Sequence edits to a nanobody designed against a bacterial HPt domain-containing protein

The starting design was a 114-residue nanobody (VHH), modelled against a largely helical site on a bacterial HPt domain-containing protein. All structures were computed, and the effect of each edit was inferred from those predictions rather than measured.

Target sequence: MDFKHLANELGVGEDIFIELVDSWINSTGEDIVTLESVRDASDINKAVDYAHKIKGASFQLGFNEIAEVAKSVEIRARSGSIEGLAAALGELRTKRVEIMEFRKNFPTHA

Starting nanobody sequence: QVQLVETGGGLVQPGGSLRLSCTASGFTIRGKIATWYRQAPGKQRELVAVIRPGDGRTNYTDSVRGRFTISRDNTKNMVYLQMNSLKPEDTAVYYCNVGFLDSWGQGTQVTVSS

Computed backbone of the complex, before any changes:
Amino acid sequence: MDFKHLANELGVGEDIFIELVDSWINSTGEDIVTLESVRDASDINKAVDYAHKIKGASFQLGFNEIAEVAKSVEIRARSGSIEGLAAALGELRTKRVEIMEFRKNFPTHA
Amino acid sequence: QVQLVETGGGLVQPGGSLRLSCTASGFTIRGKIATWYRQAPGKQRELVAVIRPGDGRTNYTDSVRGRFTISRDNTKNMVYLQMNSLKPEDTAVYYCNVGFLDSWGQGTQVTVSS
Repeated sequence: MDFKHLANELGVGEDIFIELVDSWINSTGEDIVTLESVRDASDINKAVDYAHKIKGASFQLGFNEIAEVAKSVEIRARSGSIEGLAAALGELRTKRVEIMEFRKNFPTHA
Repeated sequence: QVQLVETGGGLVQPGGSLRLSCTASGFTIRGKIATWYRQAPGKQRELVAVIRPGDGRTNYTDSVRGRFTISRDNTKNMVYLQMNSLKPEDTAVYYCNVGFLDSWGQGTQVTVSS
């Protein structure tokens, strides 16, 4: 993960970008917890809505691999299936931790 | 229905000022990061300014530093961009975004020309 490159792609300073990353970490953590409450197809709209939220936020920061995982959940949920949700949540959780570690170790200016 | 509407654009002379407004409906902006972007003809959309949800700390790209000010009014559910000392290179369609929304408004055209 290269926060310097991603900040440059957005056209912002690194200090702005890490604030966007902090916001993403918090909102995605909440959305993952909500998705964990989905037990079966009776909760399908929740899966659609929260996968959509993670997908959009991730694409905006250039976290494209994370966004694609969320997109696959959204697509399957729109088709009436939560198959693969548990595996996707595990992957999202792992990727979020990786971003948190990169953020924690990211050098600050001044 | 979630919606962002940008207003306040127009034609202005170099050195002039404009204030852009972003009205959010269908959700609250409180607690969410807010941003302004712009897109000039033939260019990719670029982030211009950001304001944090908590302490309201702001930051800007180098090209607008000292000339543009982003602000927010959580009670009115609005985000603003005060643009001073406008230059021809500021000509673009300006868009706001709040909380990483995947839906965008139509934007508001700013044209700086003599």

Residues are numbered sequentially along each chain, not by an antibody scheme. In the starting model, Phe100 of the binder's CDR3 lay among the target's Leu20, Ser23, Trp24, Ala57, Gln60 and Leu61, and the backbone at binder positions 100 and 101 hydrogen-bonded to target Gln60. In CDR2, Arg52 and Arg57 formed salt bridges with target Glu19, Asn59 hydrogen-bonded to target Asp15, and both Val50 and Asn59 rested on target Ile16. Ile33 of CDR1 met target Leu20, and framework Leu47 met target Val12. Below, edited residues are always the binder's, and the residues they contact are the target's.

Variant 1. Asn59, the CDR2 residue that hydrogen-bonded to target Asp15 and lay against Ile16, was changed to Tyr. Predicted affinity fell. The complex could not be modelled with confidence, so no new contacts could be assigned. A long aromatic side chain may fit poorly where a short amide had reached Asp15.

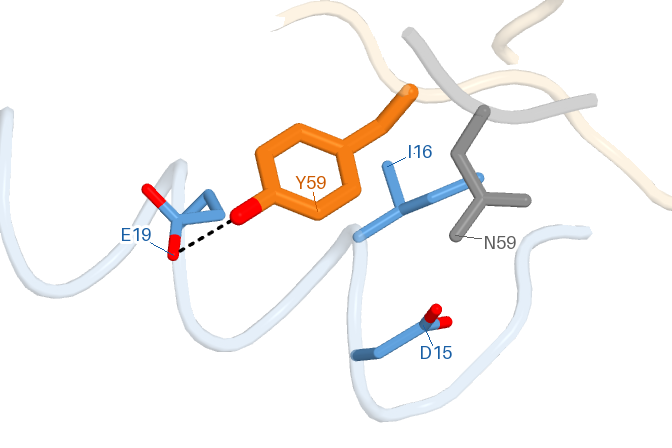
Asn59 to Tyr beside target Asp15, Ile16 and Glu19, with the old side chain gray, the new one orange and target residues blue. The close-ups each come from a single predicted structure, whose polar contacts are dashed; the description keeps to bonds found in a majority of the models.

Variant 2. Asn59 to Trp was combined with Leu101 to Asn in CDR3, where the leucine had bonded to target Gln60 through its backbone. This variant ranked lower than the starting design and had no reliable placement. A second bulky ring at position 59 may have met the same difficulty as tyrosine, although the two edits could not be separated.

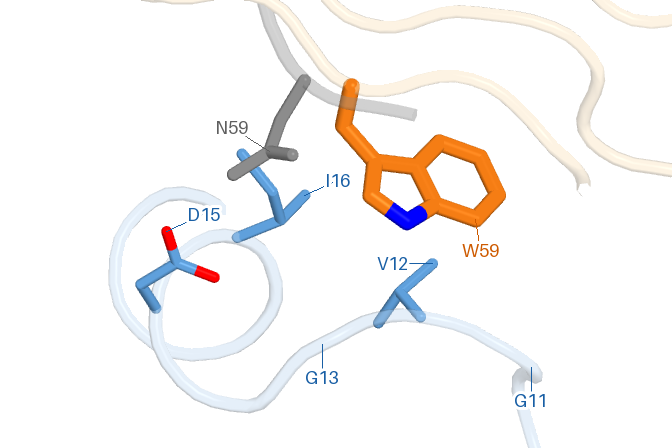
Asn59 to Trp, with target Gly11, Val12, Gly13, Asp15 and Ile16.

Variant 3. Phe100 to Gly and Leu101 to Val altered both residues whose backbone held target Gln60, including the ring that lay among Leu20, Trp24, Ala57 and Leu61. Computed binding went down, and the binder's position became uncertain. Glycine has no side chain to cover that hydrophobic patch, which was the likeliest cause, though valine may have contributed.

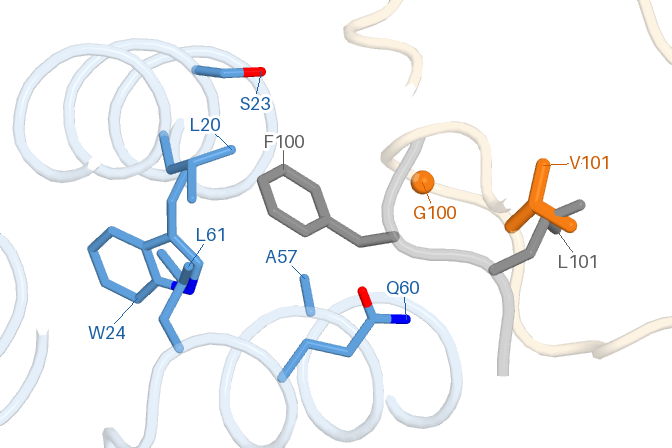
Phe100 to Gly and Leu101 to Val, laid onto the earlier design's pose, with target Leu20, Ser23, Trp24, Ala57, Gln60 and Leu61.

Variant 4. The same pair, the ring on the hydrophobic patch and its neighbour bonded to target Gln60, received the edits Phe100 to Trp and Leu101 to Tyr. The variant was predicted to bind far more tightly and became the best design so far, carrying both edits forward. Trp100 lay against Leu20, Trp24, Lys53, Ala57, Gln60 and Leu61 and hydrogen-bonded to Ser23, while Tyr101 rested on Lys53. An indole offers more surface than a phenyl ring, plus a hydrogen-bond donor, and tyrosine can lie along a lysine's aliphatic stem. Both probably helped, but their shares were unresolved.

The binder also shifted. Its Leu47 moved from target Val12 to Leu10, its Arg52 reached target Ile16, and its Trp104 reached target Val48. The backbone bonds to target Gln60 and the bond from binder Asn59 to target Asp15 were lost.

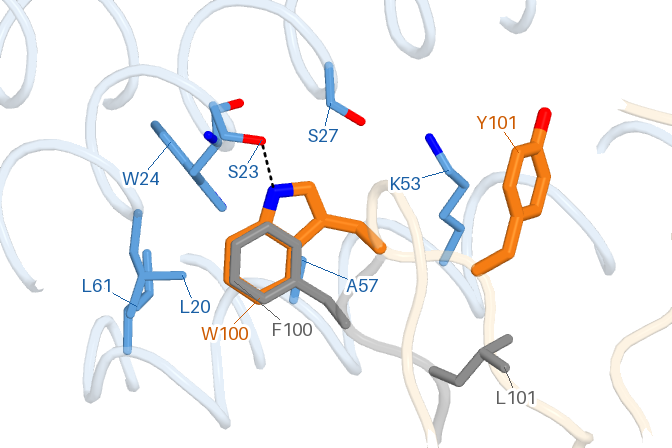
Phe100 to Trp and Leu101 to Tyr among target Leu20, Ser23, Trp24, Ser27, Lys53, Ala57 and Leu61.

Variant 5. In the best design so far, Asp102 of CDR3 lay against target His52 and hydrogen-bonded to it. The edit was Asp102 to Gln. Predicted affinity fell sharply. The glutamine only grazed Gly56, Ala57 and Gln60, and the binder's Val50, Trp100 and Trp104 lost contact with target Ile16, Lys53 and Val48, respectively. With these surrounding residues, the longer, neutral side chain apparently could not replace the hold on His52.

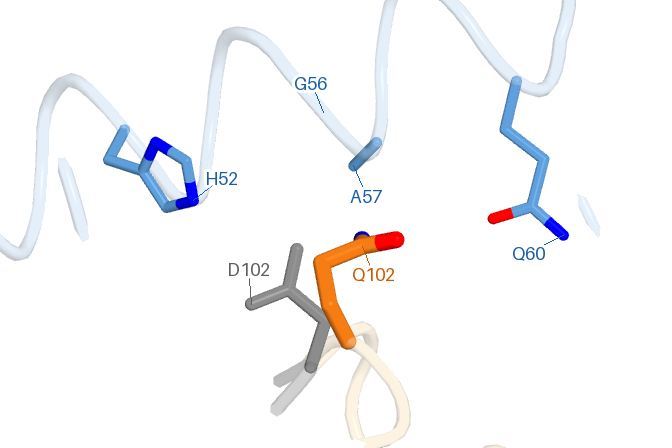
Asp102 to Gln, with target His52, Gly56, Ala57 and Gln60.

Variant 6. Tyr101, which rested on target Lys53, was changed to Ser. The variant ranked far below the best design so far, and no dependable arrangement of the complex emerged. Serine retains a hydroxyl but lacks the ring, suggesting that the broad aromatic face was what suited Lys53.

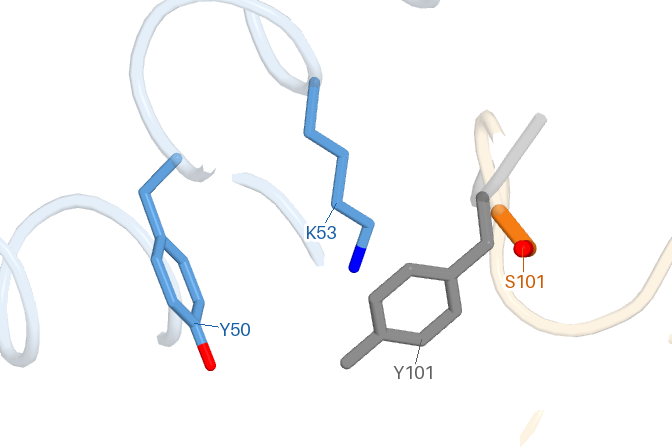
Tyr101 to Ser, with target Tyr50 and Lys53.

Variant 7. Gly99 to Arg, at a CDR3 position that only brushed target Ser27 and Lys53, was paired with Tyr101 to Ser, which removed the ring from Lys53. Predicted binding was greatly reduced, with no trustworthy model of the complex. The serine edit had done as much alone, so little could be said about arginine except that it provided no rescue.

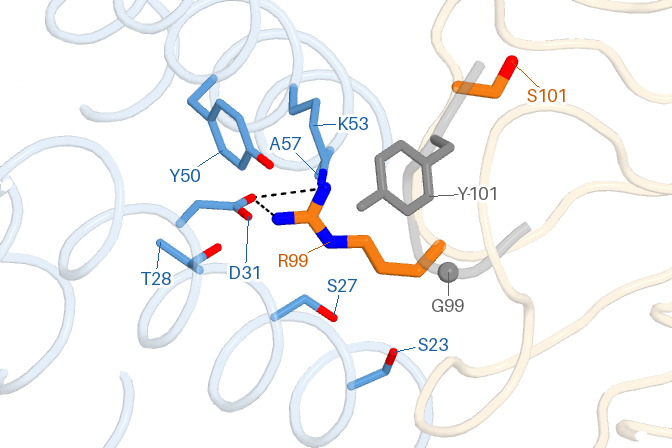
Gly99 to Arg and Tyr101 to Ser, with target Ser23, Ser27, Thr28, Asp31, Tyr50, Lys53 and Ala57.

Variant 8. Tyr101 to Arg exchanged the ring on target Lys53 for a long, positively charged side chain. Computed binding dropped steeply, and the binder could not be placed with confidence. Size alone evidently did not substitute for the ring, and a positive charge beside lysine may have added repulsion.

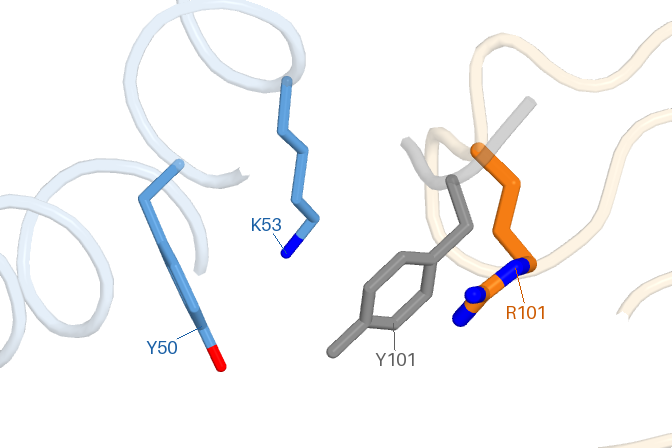
Tyr101 to Arg, with target Tyr50 and Lys53.

Variant 9. Asp102 to Glu lengthened the partner of target His52 by one methylene while keeping its charge. The variant was predicted to bind more weakly. Glutamate preserved both the hydrogen bond and the packing with His52, but the binder's Trp104 lost target Val48 and Asp49. Accommodating the extra length may have displaced that end of the loop.

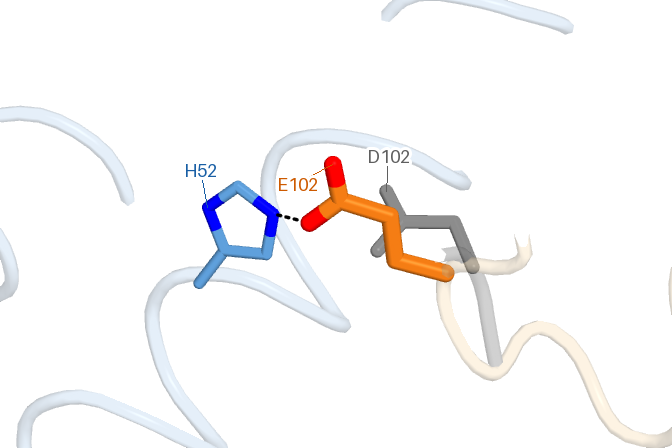
Asp102 to Glu beside target His52.

Variant 10. Arg52 to Trp replaced a CDR2 residue that touched target Ile16 and formed a salt bridge with Glu19. It came with Asn97 to Gln, at a CDR3 position without steady target contact. Predicted affinity fell a long way, and the modelled placement was unreliable. Losing the positive charge opposite Glu19 was a plausible cause, but this pair did not isolate it.

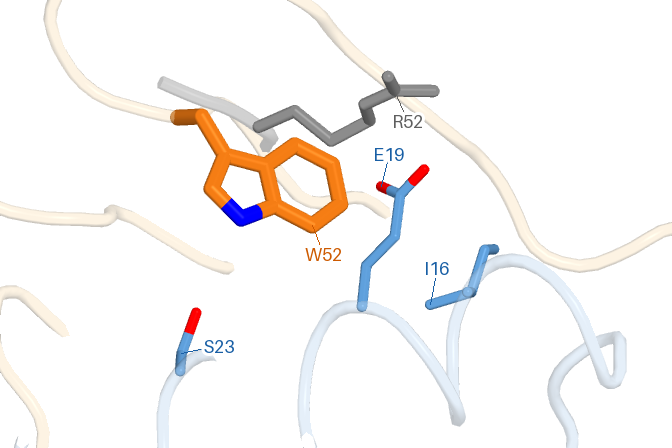
Arg52 to Trp, with target Ile16, Glu19 and Ser23.

Variant 11. Trp100, which covered the target's hydrophobic patch and hydrogen-bonded to Ser23, was changed to Asp. The variant ranked far lower and yielded no convincing complex. A small carboxylate would leave Leu20, Trp24 and Leu61 uncovered and would be costly to bury among them.

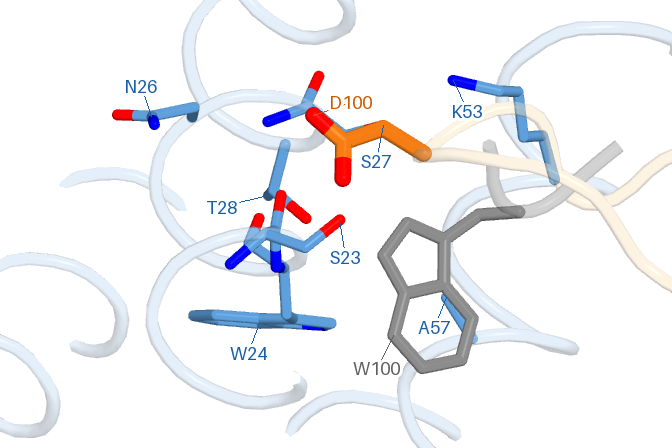
Trp100 to Asp, laid onto the earlier design's pose, with target Ser23, Trp24, Asn26, Ser27, Thr28, Lys53 and Ala57.

Variant 12. Asp102 to Trp put a large ring in place of the hydrogen-bonding partner of target His52. Predicted binding was reduced. The indole made only glancing contact with His52 and Lys53, while the binder's Arg52, Trp100 and Trp104 lost target Ile16, Lys53 and Val48, respectively. The added bulk seemed to disturb neighbouring contacts without finding a surface of its own.

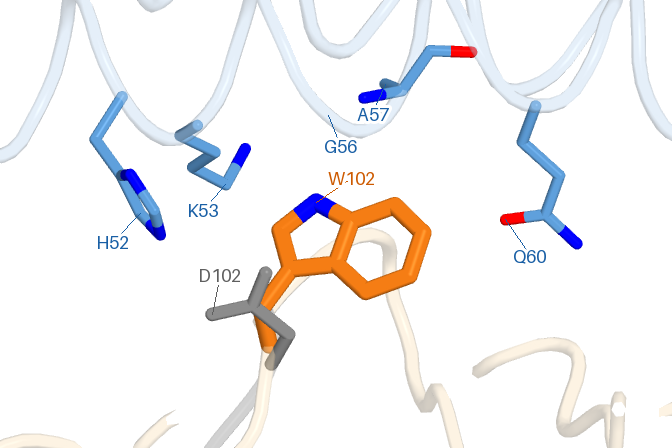
Asp102 to Trp, with target His52, Lys53, Gly56, Ala57 and Gln60.

Variant 13. Val50, a CDR2 residue lying against target Ile16, was changed to Pro. Computed binding went down. Proline still touched Ile16, and the binder's Arg52 even gained a salt bridge with target Asp15, so the contacts did not explain the result. Proline's restricted backbone may have strained the binder's own strand.

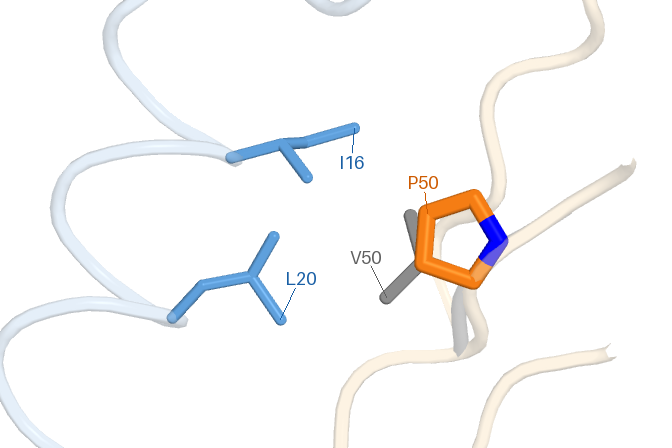
Val50 to Pro, with target Ile16 and Leu20.

Variant 14. Ile33 to Leu, at the CDR1 position touching target Glu19 and Leu20, was combined with Asp102 to Gln, opposite target His52. Predicted affinity rose, and both edits passed into the new best design so far. Leu33 lay against Leu20 and Ser23, and Gln102 against His52 and Gly56. In the framework, Tyr37 gained a hydrogen bond to target Gln60, and Leu47 moved from target Leu10 to Val12 and Ile16, while the binder's Val50 and Arg52 left Ile16.

The same glutamine edit alone had ranked far lower in variant 5, so Leu33 made the difference in its presence. Leucine's different branching may have let the binder settle where glutamine fitted. Leu33 was not tested alone.

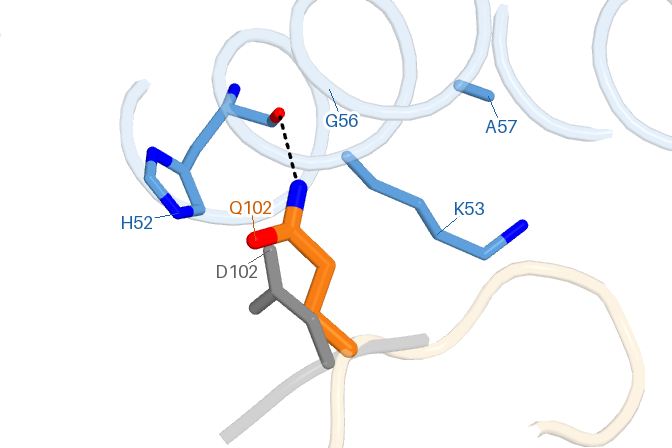
Asp102 to Gln, with target His52, Lys53, Gly56 and Ala57.

Variant 15. Arg57, by then without steady target contact, was changed to Val, and Trp100, on the hydrophobic patch and bonded to target Ser23, was returned to Phe. The variant ranked lower than the best design so far. Val57 likewise found no regular partner. Phe100 touched Ser23, Trp24, Ala57 and Leu61 but lacked the hydrogen bond and the contacts with Leu20, Ser27 and Gln60. The smaller ring was the likelier cause, although an effect of valine was not excluded.

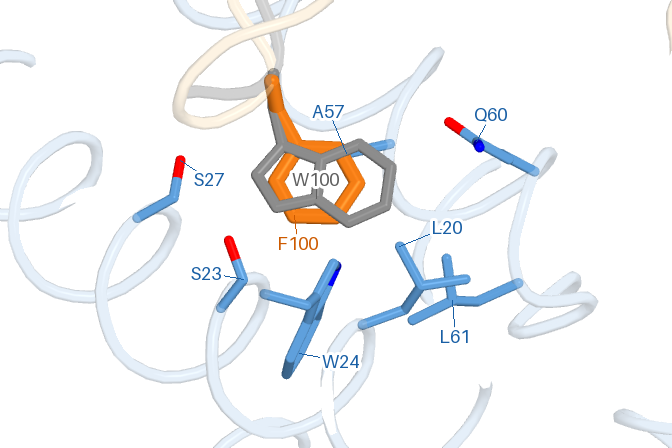
Trp100 to Phe among target Leu20, Ser23, Trp24, Ser27, Ala57, Gln60 and Leu61.

Variant 16. Trp100 to Phe and Tyr101 to Leu restored the starting residues at the positions facing the hydrophobic patch and target Lys53. The variant was predicted to bind much more weakly. Phe100 kept much of the patch but lost Ser27, Gln60 and the bond to Ser23. Leu101 had no lasting contact, and the binder's Gly99 lost its backbone hydrogen bond to target Lys53. The larger fall than in variant 15 was consistent with a separate contribution from the tyrosine ring.

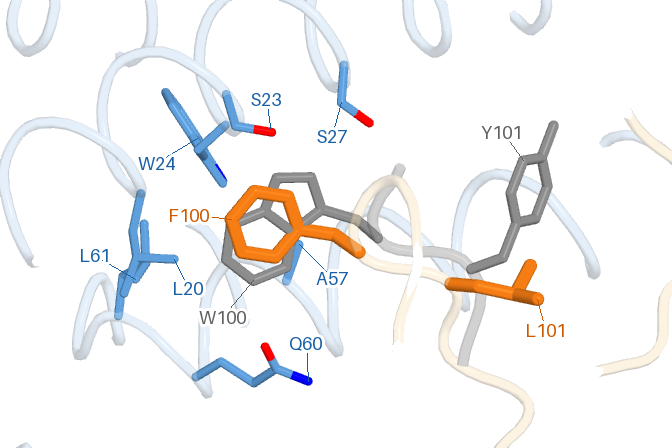
Trp100 to Phe and Tyr101 to Leu, with target Leu20, Ser23, Trp24, Ser27, Ala57, Gln60 and Leu61.

Variant 17. Arg52, which in the best design so far lay against target Glu19, was changed to Trp on its own. Computed binding went down sharply. The indole touched Glu19 and Leu20, but the binder's Leu33 lost target Leu20 and Ser23, and its Leu47 lost target Ile16 while gaining Leu10. New hydrogen bonds, from binder Thr61 to the backbone of target Gly11 and from binder Asn97 to target Gln60, did not compensate. The ring probably crowded Leu33, besides removing a positive charge from an acidic surface.

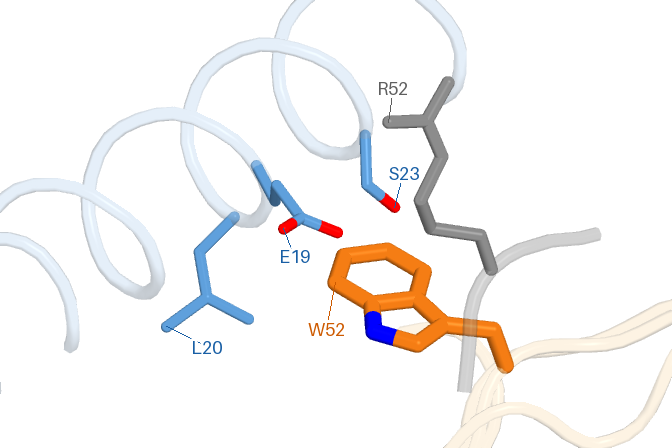
Arg52 to Trp, with target Glu19, Leu20 and Ser23.

Variant 18. Asn59 to Arg replaced a residue that lay on target Ile16 and was again hydrogen-bonded to Asp15. It was paired with Gly99 to Glu, whose backbone had bonded to target Lys53. Predicted binding was strongly reduced. Arg59 kept Ile16 and formed salt bridges with Asp15 and Glu19, whereas Glu99 bonded to Ser23 instead of Lys53, and the binder's Leu33 lost target Leu20. Larger side chains at either position may have upset the fit despite the new charge pairs, and neither edit could be singled out.

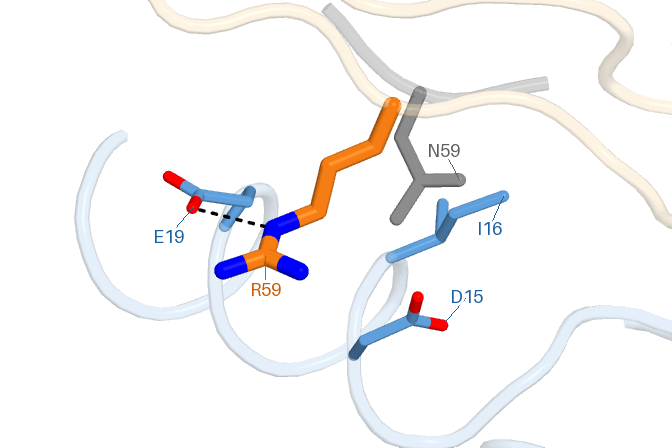
Asn59 to Arg, with target Asp15, Ile16 and Glu19.

Variant 19. Asn97, which had no steady target contact in the best design so far, was changed to Gln. Predicted binding improved, and the edit was kept. Gln97 hydrogen-bonded to target Gln60, although the binder's Leu33 lost target Leu20. The extra methylene probably brought the amide within comfortable reach. This result, with variant 17, pointed to Arg52 to Trp as the liability in variant 10.

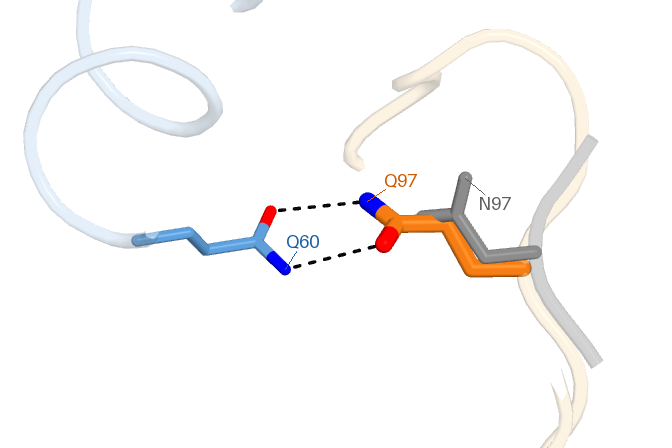
Asn97 to Gln beside target Gln60.

Variant 19 was the best design overall. It ranked far above the start, had a confidently predicted interface, and carried Ile33 to Leu, Asn97 to Gln, Phe100 to Trp, Leu101 to Tyr and Asp102 to Gln.

Final nanobody sequence: QVQLVETGGGLVQPGGSLRLSCTASGFTIRGKLATWYRQAPGKQRELVAVIRPGDGRTNYTDSVRGRFTISRDNTKNMVYLQMNSLKPEDTAVYYCQVGWYQSWGQGTQVTVSS

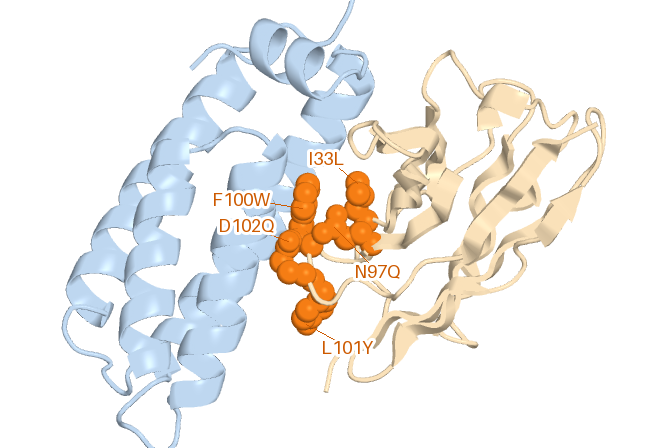
The whole final complex, with the target pale blue, the binder pale orange and side chains that differ from the start as orange spheres.

The predictions favored, above all, two adjacent aromatic residues in the binder's CDR3. Trp100 covered the target patch around Leu20, Trp24, Ala57 and Leu61 while bonding to Ser23, and Tyr101 lay on target Lys53 beside the backbone bond from binder Gly99. Target Gln60 was best served by neutral hydrogen-bonding partners, finally the binder's Tyr37, Gln97 and Gln102. Opposite target His52, position 102 favored aspartate alongside Ile33, while glutamine was favored only in combination with Leu33. On the other side of the site, the preferred design kept binder Arg52 at target Glu19, a compact Asn59 at target Asp15, and Leu47 on target Val12, Ile16 and Leu20.

The predictions argued against a small or charged residue at binder position 100, non-aromatic residues at 101, proline at 50, and bulky rings at 52, 59 or 102. Replacements of Gly99 also ranked lower, though only in paired edits. Added salt bridges or hydrogen bonds did not by themselves ensure tighter predicted binding, so each new contact is best judged together with what it displaces.